The target is EphG, an epoxide hydrolase from Mycobacteriales; the sequence shown may be only one domain of the protein. The binding site is a largely hydrophobic surface made of helices and neighboring loops, with a few positively charged side chains.

Target sequence: MTDEAPETLVPTTDNASLVEKFLFALADEDFDTVESLAAPELVWQNVGLPSIRGRARIMALLRRGEGKVGFAVKFHRIAGEGNTVLTERTDAIIIGPLRLQFWVCGAFELRDGQITLWRDYFDLLDCLVKAPLRAIAGIAIPSLRPRF

The starting design is a 94-residue minibinder with three helices: DDEVLEILFRLDHPSLVLFFRVLKDIIKIFKAFYRDVLRDDPEDRREFRQFMDEFISFIKALLRIAIDRSEDDEKARRELERILEELEEIQREL

Computed backbone of the complex, before any changes:
Amino acid sequence: MTDEAPETLVPTTDNASLVEKFLFALADEDFDTVESLAAPELVWQNVGLPSIRGRARIMALLRRGEGKVGFAVKFHRIAGEGNTVLTERTDAIIIGPLRLQFWVCGAFELRDGQITLWRDYFDLLDCLVKAPLRAIAGIAIPSLRPRF
Amino acid sequence: DDEVLEILFRLDHPSLVLFFRVLKDIIKIFKAFYRDVLRDDPEDRREFRQFMDEFISFIKALLRIAIDRSEDDEKARRELERILEELEEIQREL
């Protein structure tokens, strides 16, 4: 039934693994790794909102959040084909006791091992209104705090 | 949105006030983004201003409902009214 290629091939870093590393580095506030994985022309697009263009500008925004705005991510699915990686995730934005958790689908484009497009799709009502509601409910009853 | 209203009116008054304070802070972050990051992108500024206007209008509608339902806690009601006034000012500055 199974006809497997040799498992001992020298692993090449694939694009899906680079996207995982990028988002987990962001969650660890390892901004040097985040920056190393970003192409100079990186575009950060949250669909429905204006794009933010350029690695330098994006990194400046991300670094401003250090120690103040936490990030966590749980990957449900990830698939790479050619230079494109698709993800299904739950993301959390953490501000003090508030855990703002919402569903995200992402599309990433890469070139030469660096991300050129970081596009996230999510429901704006869910992210901007419902997630804060859930976060506040979790403060009142800690066992209801959103987590993964 | 029926789900939003259902959850909103299960919150006690302190949590209700906190919720609208969080939304105001999010809107303030959007205002700073509009002012500082989109300064040189006129089409993006116009589109984001329209989004902000619609989002603020939506939050104000929820806030007015919350104010109407806070008759039994005058301190909470006044705090919600102050948040409403701040959102109106932000919206006018767009």

Every structure and every effect on binding described here comes from computation, not from experiment. Each mutant is made from, and compared with, the best design so far, called the reference.

Q: What does L11Y/V37E/F55H do to the starting design?

A: It is predicted to impair binding severely and is not kept. In the reference, binder Phe55 rests against target Leu128 and Val129, while binder Leu11 grazes target Leu133 and binder Val37 grazes target Arg57 and Leu61. The mutant cannot be placed reliably on the target, so its contacts are unknown. All three replacements are more polar, which plausibly suits this greasy surface poorly, but none can be blamed individually.

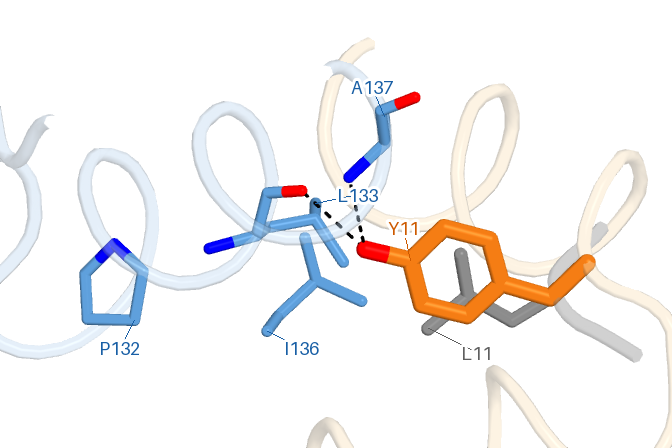
L11Y is shown with the old side chain in gray, the new one in orange, and target Pro132, Leu133, Ile136 and Ala137 in blue. Throughout, dashed lines are the polar contacts of just the one model drawn; the text counts only contacts that most of the models share.

Q: How does L23A/D41E/F48E fare?

A: The calculation strongly disfavors it, and the reference stands. Shortening binder Leu23 to alanine removes its contact with target Pro132. Binder Phe48 covers the target's loop residues Leu49 and Pro50, whereas glutamate only brushes Pro50. Binder Glu41 gains a marginal contact with target Arg57, probably little compensation for the lost hydrophobic packing.

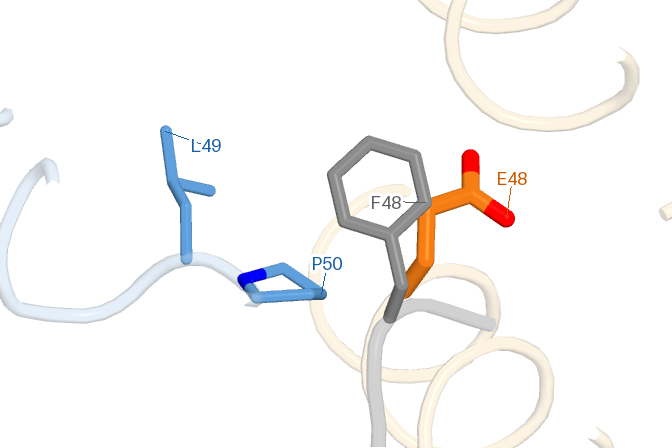
F48E is shown beside target Leu49 and Pro50.

Q: What happens with E3Q?

A: It is predicted to be tolerated, with no real gain, so Glu3 stays. This glutamate in the binder's first helix forms a salt bridge with target Lys130, which the neutral glutamine hardly reaches. The bridge seems dispensable, perhaps because binder Asp1 pairs with the same lysine.

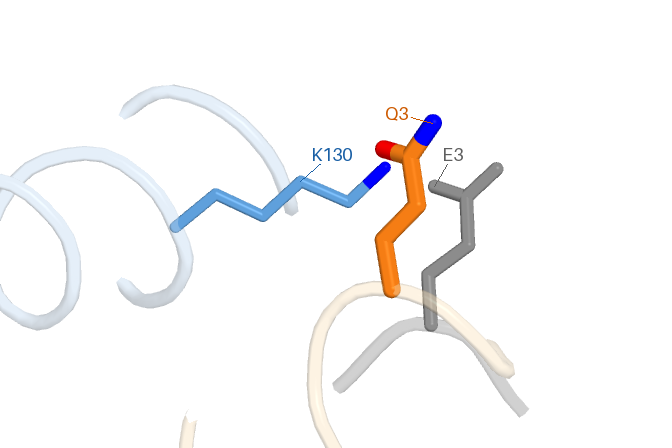
E3Q is shown beside target Lys130.

Q: What is the effect of F19Y?

A: It is predicted to improve binding, and this mutant becomes the reference. Phe19, in the binder's second helix, lies against target Pro132, Leu133 and Ile136. Tyrosine keeps those contacts and adds a hydrogen bond to the backbone of target Val129; binder Phe51 also picks up target Leu128. The likely benefit is a hydroxyl that finds a polar partner without costing the ring its hydrophobic seat.

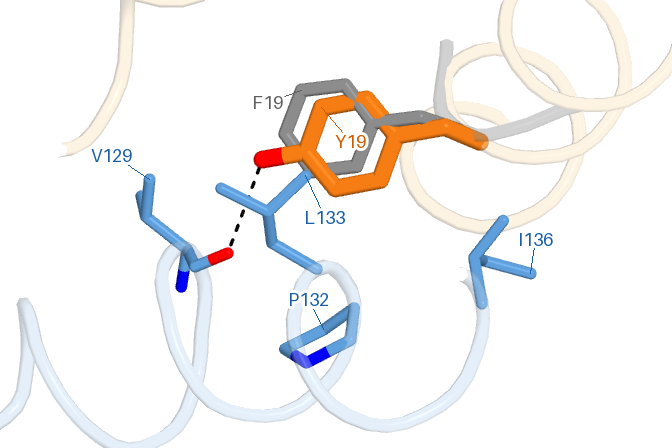
F19Y is shown with target Val129, Pro132, Leu133 and Ile136.

Q: With Tyr19 in place, what does V4A/I26W/F30L do?

A: This combination is predicted to be damaging and is dropped. Binder Val4 fits against target Val129, Lys130 and Leu133, but alanine retains only a light touch on Leu133. Binder Trp26 engages target Ile93, Leu100 and Leu128, where isoleucine had little contact, and binder Leu30 still meets target Leu128. The smaller side chains may cost more than the tryptophan adds, or its bulk may itself disturb the fit.

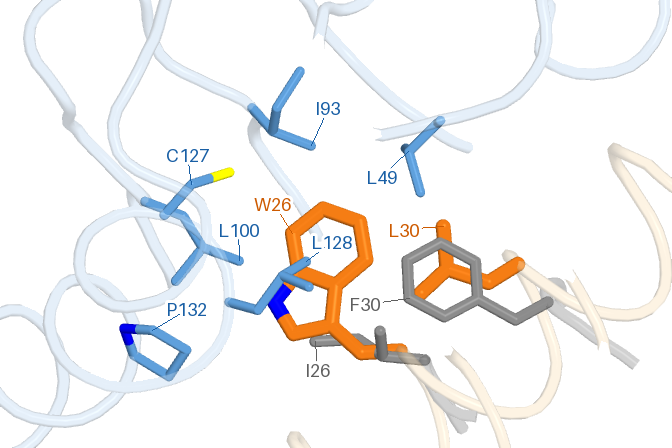
I26W and F30L are shown with target Leu49, Ile93, Leu100, Cys127, Leu128 and Pro132.

Q: How does D1Y/D36N/V37R compare with the reference?

A: A large loss of binding is predicted, so it is set aside. Replacing binder Asp1 removes its salt bridge to target Lys130, while binder position 36 stays clear of the target. Binder Arg37 leans on target Arg57 and Leu61, bringing its positive charge close to both Arg57 and Arg64. Binder Phe48 also loses target Leu49. Charge repulsion and the missing bridge are plausible causes that this mutant cannot separate.

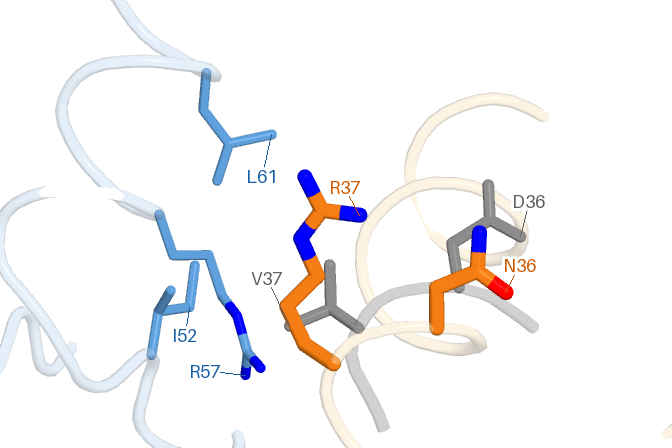
V37R and D36N are shown near target Ile52, Arg57 and Leu61.

Q: What comes of F30Y?

A: It is predicted to impair binding, and Phe30 remains. In the binder's second helix, the phenylalanine contacts target Leu128, whereas tyrosine lies against target Leu49, which binder Phe48 then no longer holds. Unlike at position 19, the added hydroxyl makes no hydrogen bond to the target, so it may unsettle the packing and offer nothing in return.

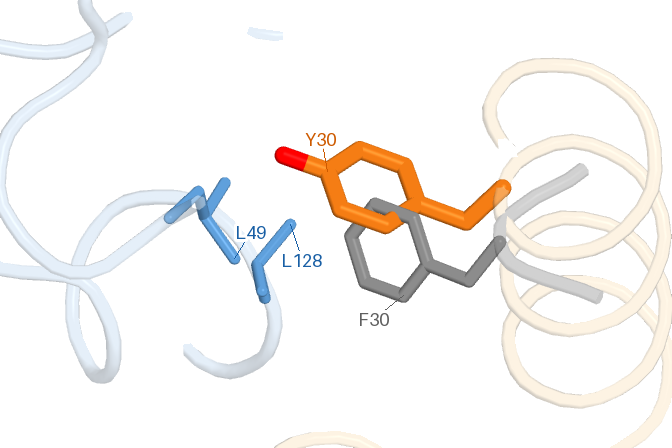
F30Y is shown with target Leu49 and Leu128.

Q: What does the calculation make of D36S/V37T/F58L?

A: It disfavors the mutant, leaving the reference unchanged. Binder Thr37 gains contact with target Ile52 and a backbone hydrogen bond to target Arg57, and binder Ser36 skims target Leu61 and Arg64. In the third helix, however, binder Leu58 scarcely reaches target Leu125 and Val129, which phenylalanine covers, and binder Phe48 again loses target Leu49. These hydrophobic losses may outweigh the gains.

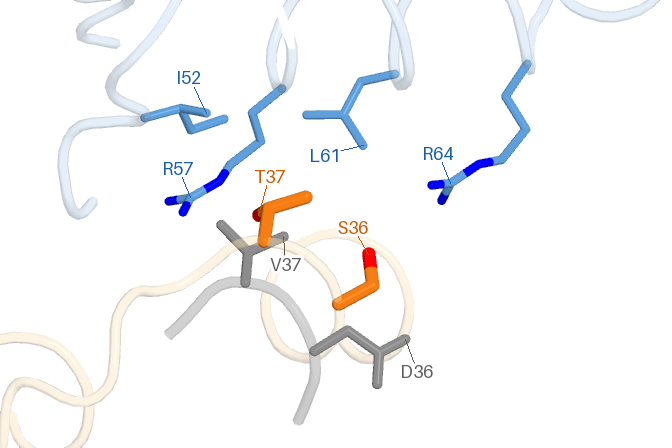
V37T and D36S are shown with target Ile52, Arg57, Leu61 and Arg64.

Q: How does Y19W turn out?

A: It is predicted to be damaging, so Tyr19 is kept. Tryptophan preserves the hydrogen bond to the backbone of target Val129 and the contacts with Pro132, Leu133 and Ile136, and even presses against Val129. Its neighbors rearrange, though: some gain contacts, while binder Val4, Leu23 and Phe51 lose target Val129, Pro132 and Leu128, respectively. The larger ring may fit only at their expense.

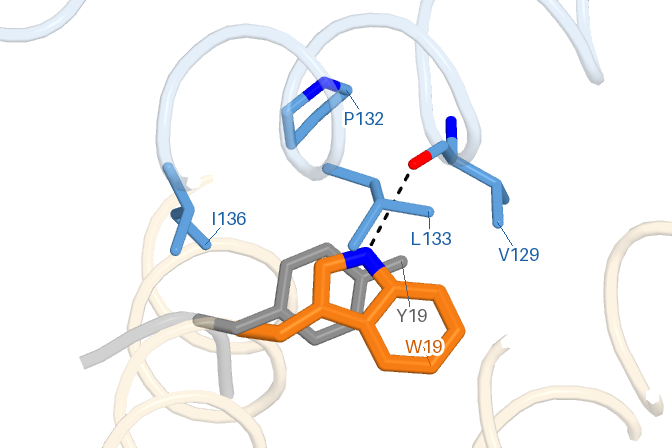
Y19W is shown with target Val129, Pro132, Leu133 and Ile136.

Q: What is the result of L23Y/V37M/F48L?

A: It is heavily disfavored by the calculation and is discarded. Binder Tyr23 keeps target Pro132, adds Leu128 and Val129, and hydrogen-bonds to the Leu128 backbone. Binder Met37 reaches target Leu61 and makes a backbone hydrogen bond to target Arg57. Binder Leu48, in contrast, gives up target Leu49 and nearly all contact with Pro50. Both mutants lacking Phe48 fare very poorly, which suggests that this ring matters, although neither changes it alone.

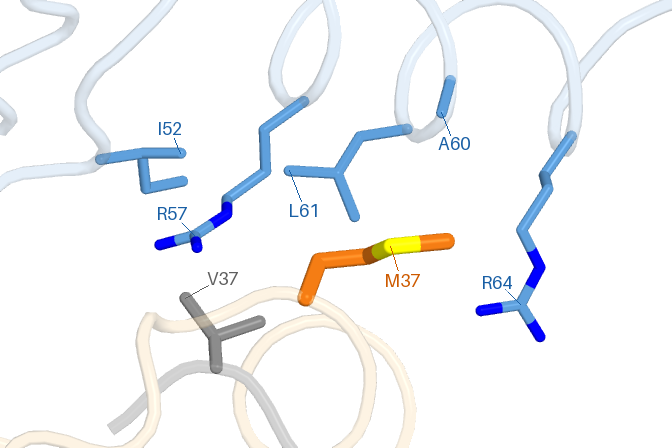
V37M is shown among target Ile52, Arg57, Ala60, Leu61 and Arg64.

Q: What happens with V4I/S15L/F55Y?

A: The set is predicted to be advantageous, and all three mutations join Tyr19 in the new reference. Binder Ile4 holds target Lys130 and Leu133, though no longer Val129. Binder Ser15, in the second helix, only grazes target Ile136 and Ala140, whereas leucine settles against Ile136 and Ile139. Binder Tyr55, in the third helix, stays on target Leu128 and adds a hydrogen bond to its backbone. Fuller hydrophobic coverage and the new bond could both help, but their shares are unknown.

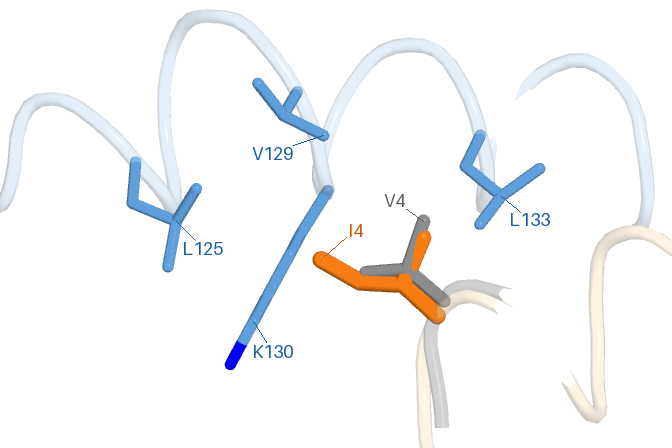
V4I is shown with target Leu125, Val129, Lys130 and Leu133.

Q: What does I7L do to this reference?

A: Predicted binding is essentially unchanged, and Ile7 is retained. In the binder's first helix, isoleucine contacts target Leu133 and Leu144. Leucine keeps only Leu133, while binder Leu11 gains target Ile136. Either aliphatic shape appears adequate here.

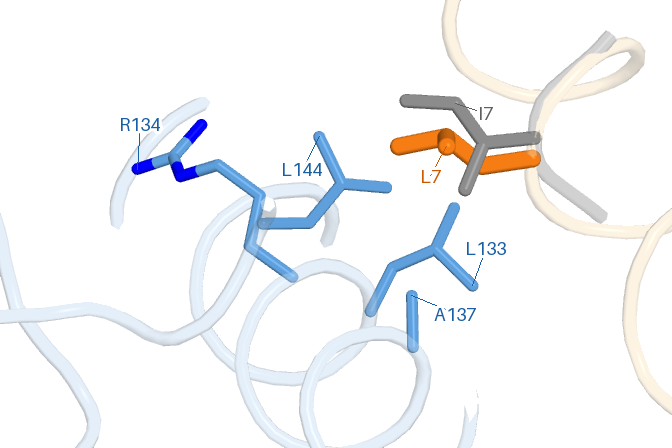
I7L is shown with target Leu133, Arg134, Ala137 and Leu144.

Q: How does L23E fare?

A: It is predicted to be tolerated but is not adopted. Glutamate at binder position 23 lies against target Pro132, as leucine does, and binder Phe51 gains target Leu124. The glutamate's methylene groups may supply the contact while its charge stays exposed to water.

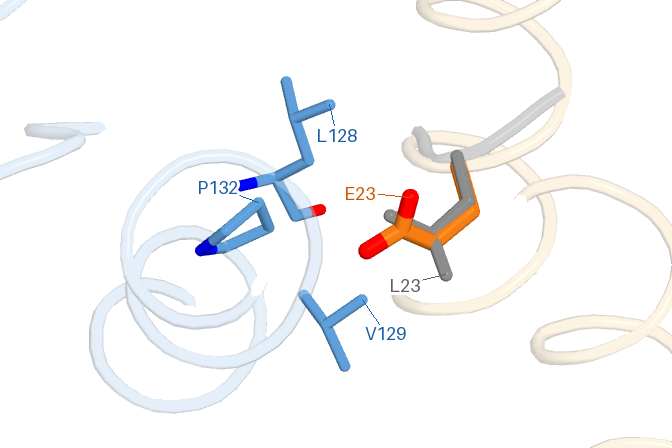
L23E is shown with target Leu128, Val129 and Pro132.

Q: What is the effect of Y19Q?

A: It is predicted to impair binding greatly, and the reference keeps its tyrosine. Glutamine still touches target Leu133 and Ile136 but loses Pro132 and the hydrogen bond to the Val129 backbone. Binder Leu15 also comes away from target Ile136 and Ile139. A flexible polar side chain apparently cannot replace a ring that both fills the site and positions a hydrogen-bond donor.

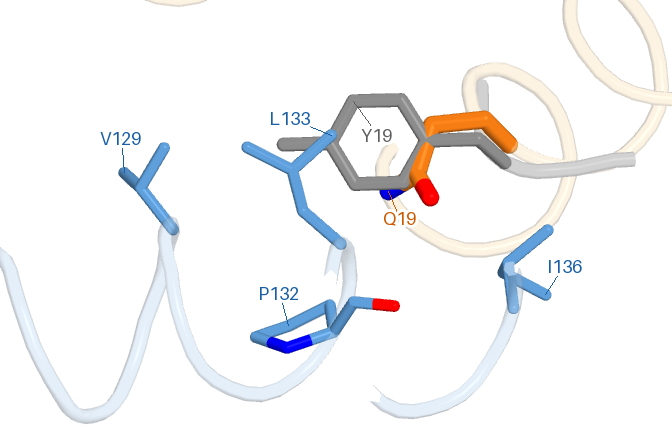
Y19Q is shown with target Val129, Pro132, Leu133 and Ile136.

Q: What comes of R35A?

A: The calculation finds it neutral, so Arg35 stays. Neither arginine nor alanine at this position in the binder's second helix makes lasting contact with the target, which probably explains the indifference. A few contacts appear elsewhere, such as binder Phe33 with target Trp44, without predicted benefit.

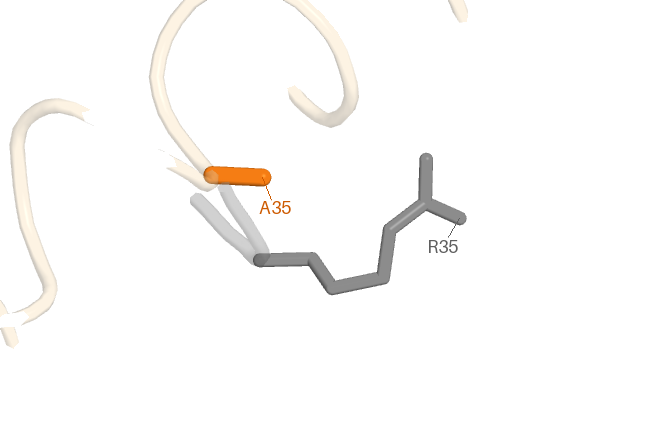
R35A is shown with no target residue near enough to be drawn.

The best design overall carries V4I/S15L/F19Y/F55Y. It is predicted to bind far better than the starting design, and its interface is modelled with confidence.

Final sequence: DDEILEILFRLDHPLLVLYFRVLKDIIKIFKAFYRDVLRDDPEDRREFRQFMDEYISFIKALLRIAIDRSEDDEKARRELERILEELEEIQREL

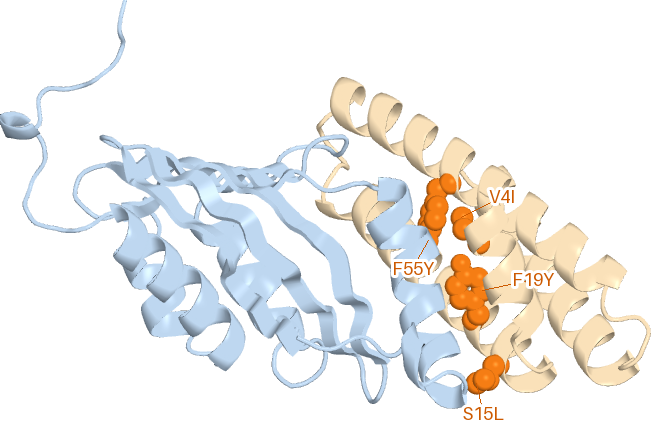
The final complex is shown with the target in pale blue, the binder in pale orange, and the V4I/S15L/F19Y/F55Y side chains as orange spheres.

Against this target, the predictions favor a broad hydrophobic face whose aromatic residues also hydrogen-bond to the target's backbone. The clearest case is binder Tyr19, which covers target Pro132, Leu133 and Ile136, bonds to Val129, and is preferred to phenylalanine, tryptophan and especially glutamine. Binder Tyr55 does something similar at target Leu128 and is favored together with the aliphatic Ile4 and Leu15. Phenylalanine appears to suit binder position 30 against target Leu128, position 48 against Leu49 and Pro50, and position 58 against Leu125 and Val129, although the evidence for 48 and 58 comes only from combined mutations.

There is some latitude at binder positions 3, 7, 23 and 35. The predictions argue against a hydroxyl at position 30 and, less directly, against shrinking the hydrophobic anchors, making them much more polar, or placing positive charge beside target Arg57 and Arg64. Extra contacts alone are not enough: they seem to pay off when the existing packing stays largely intact.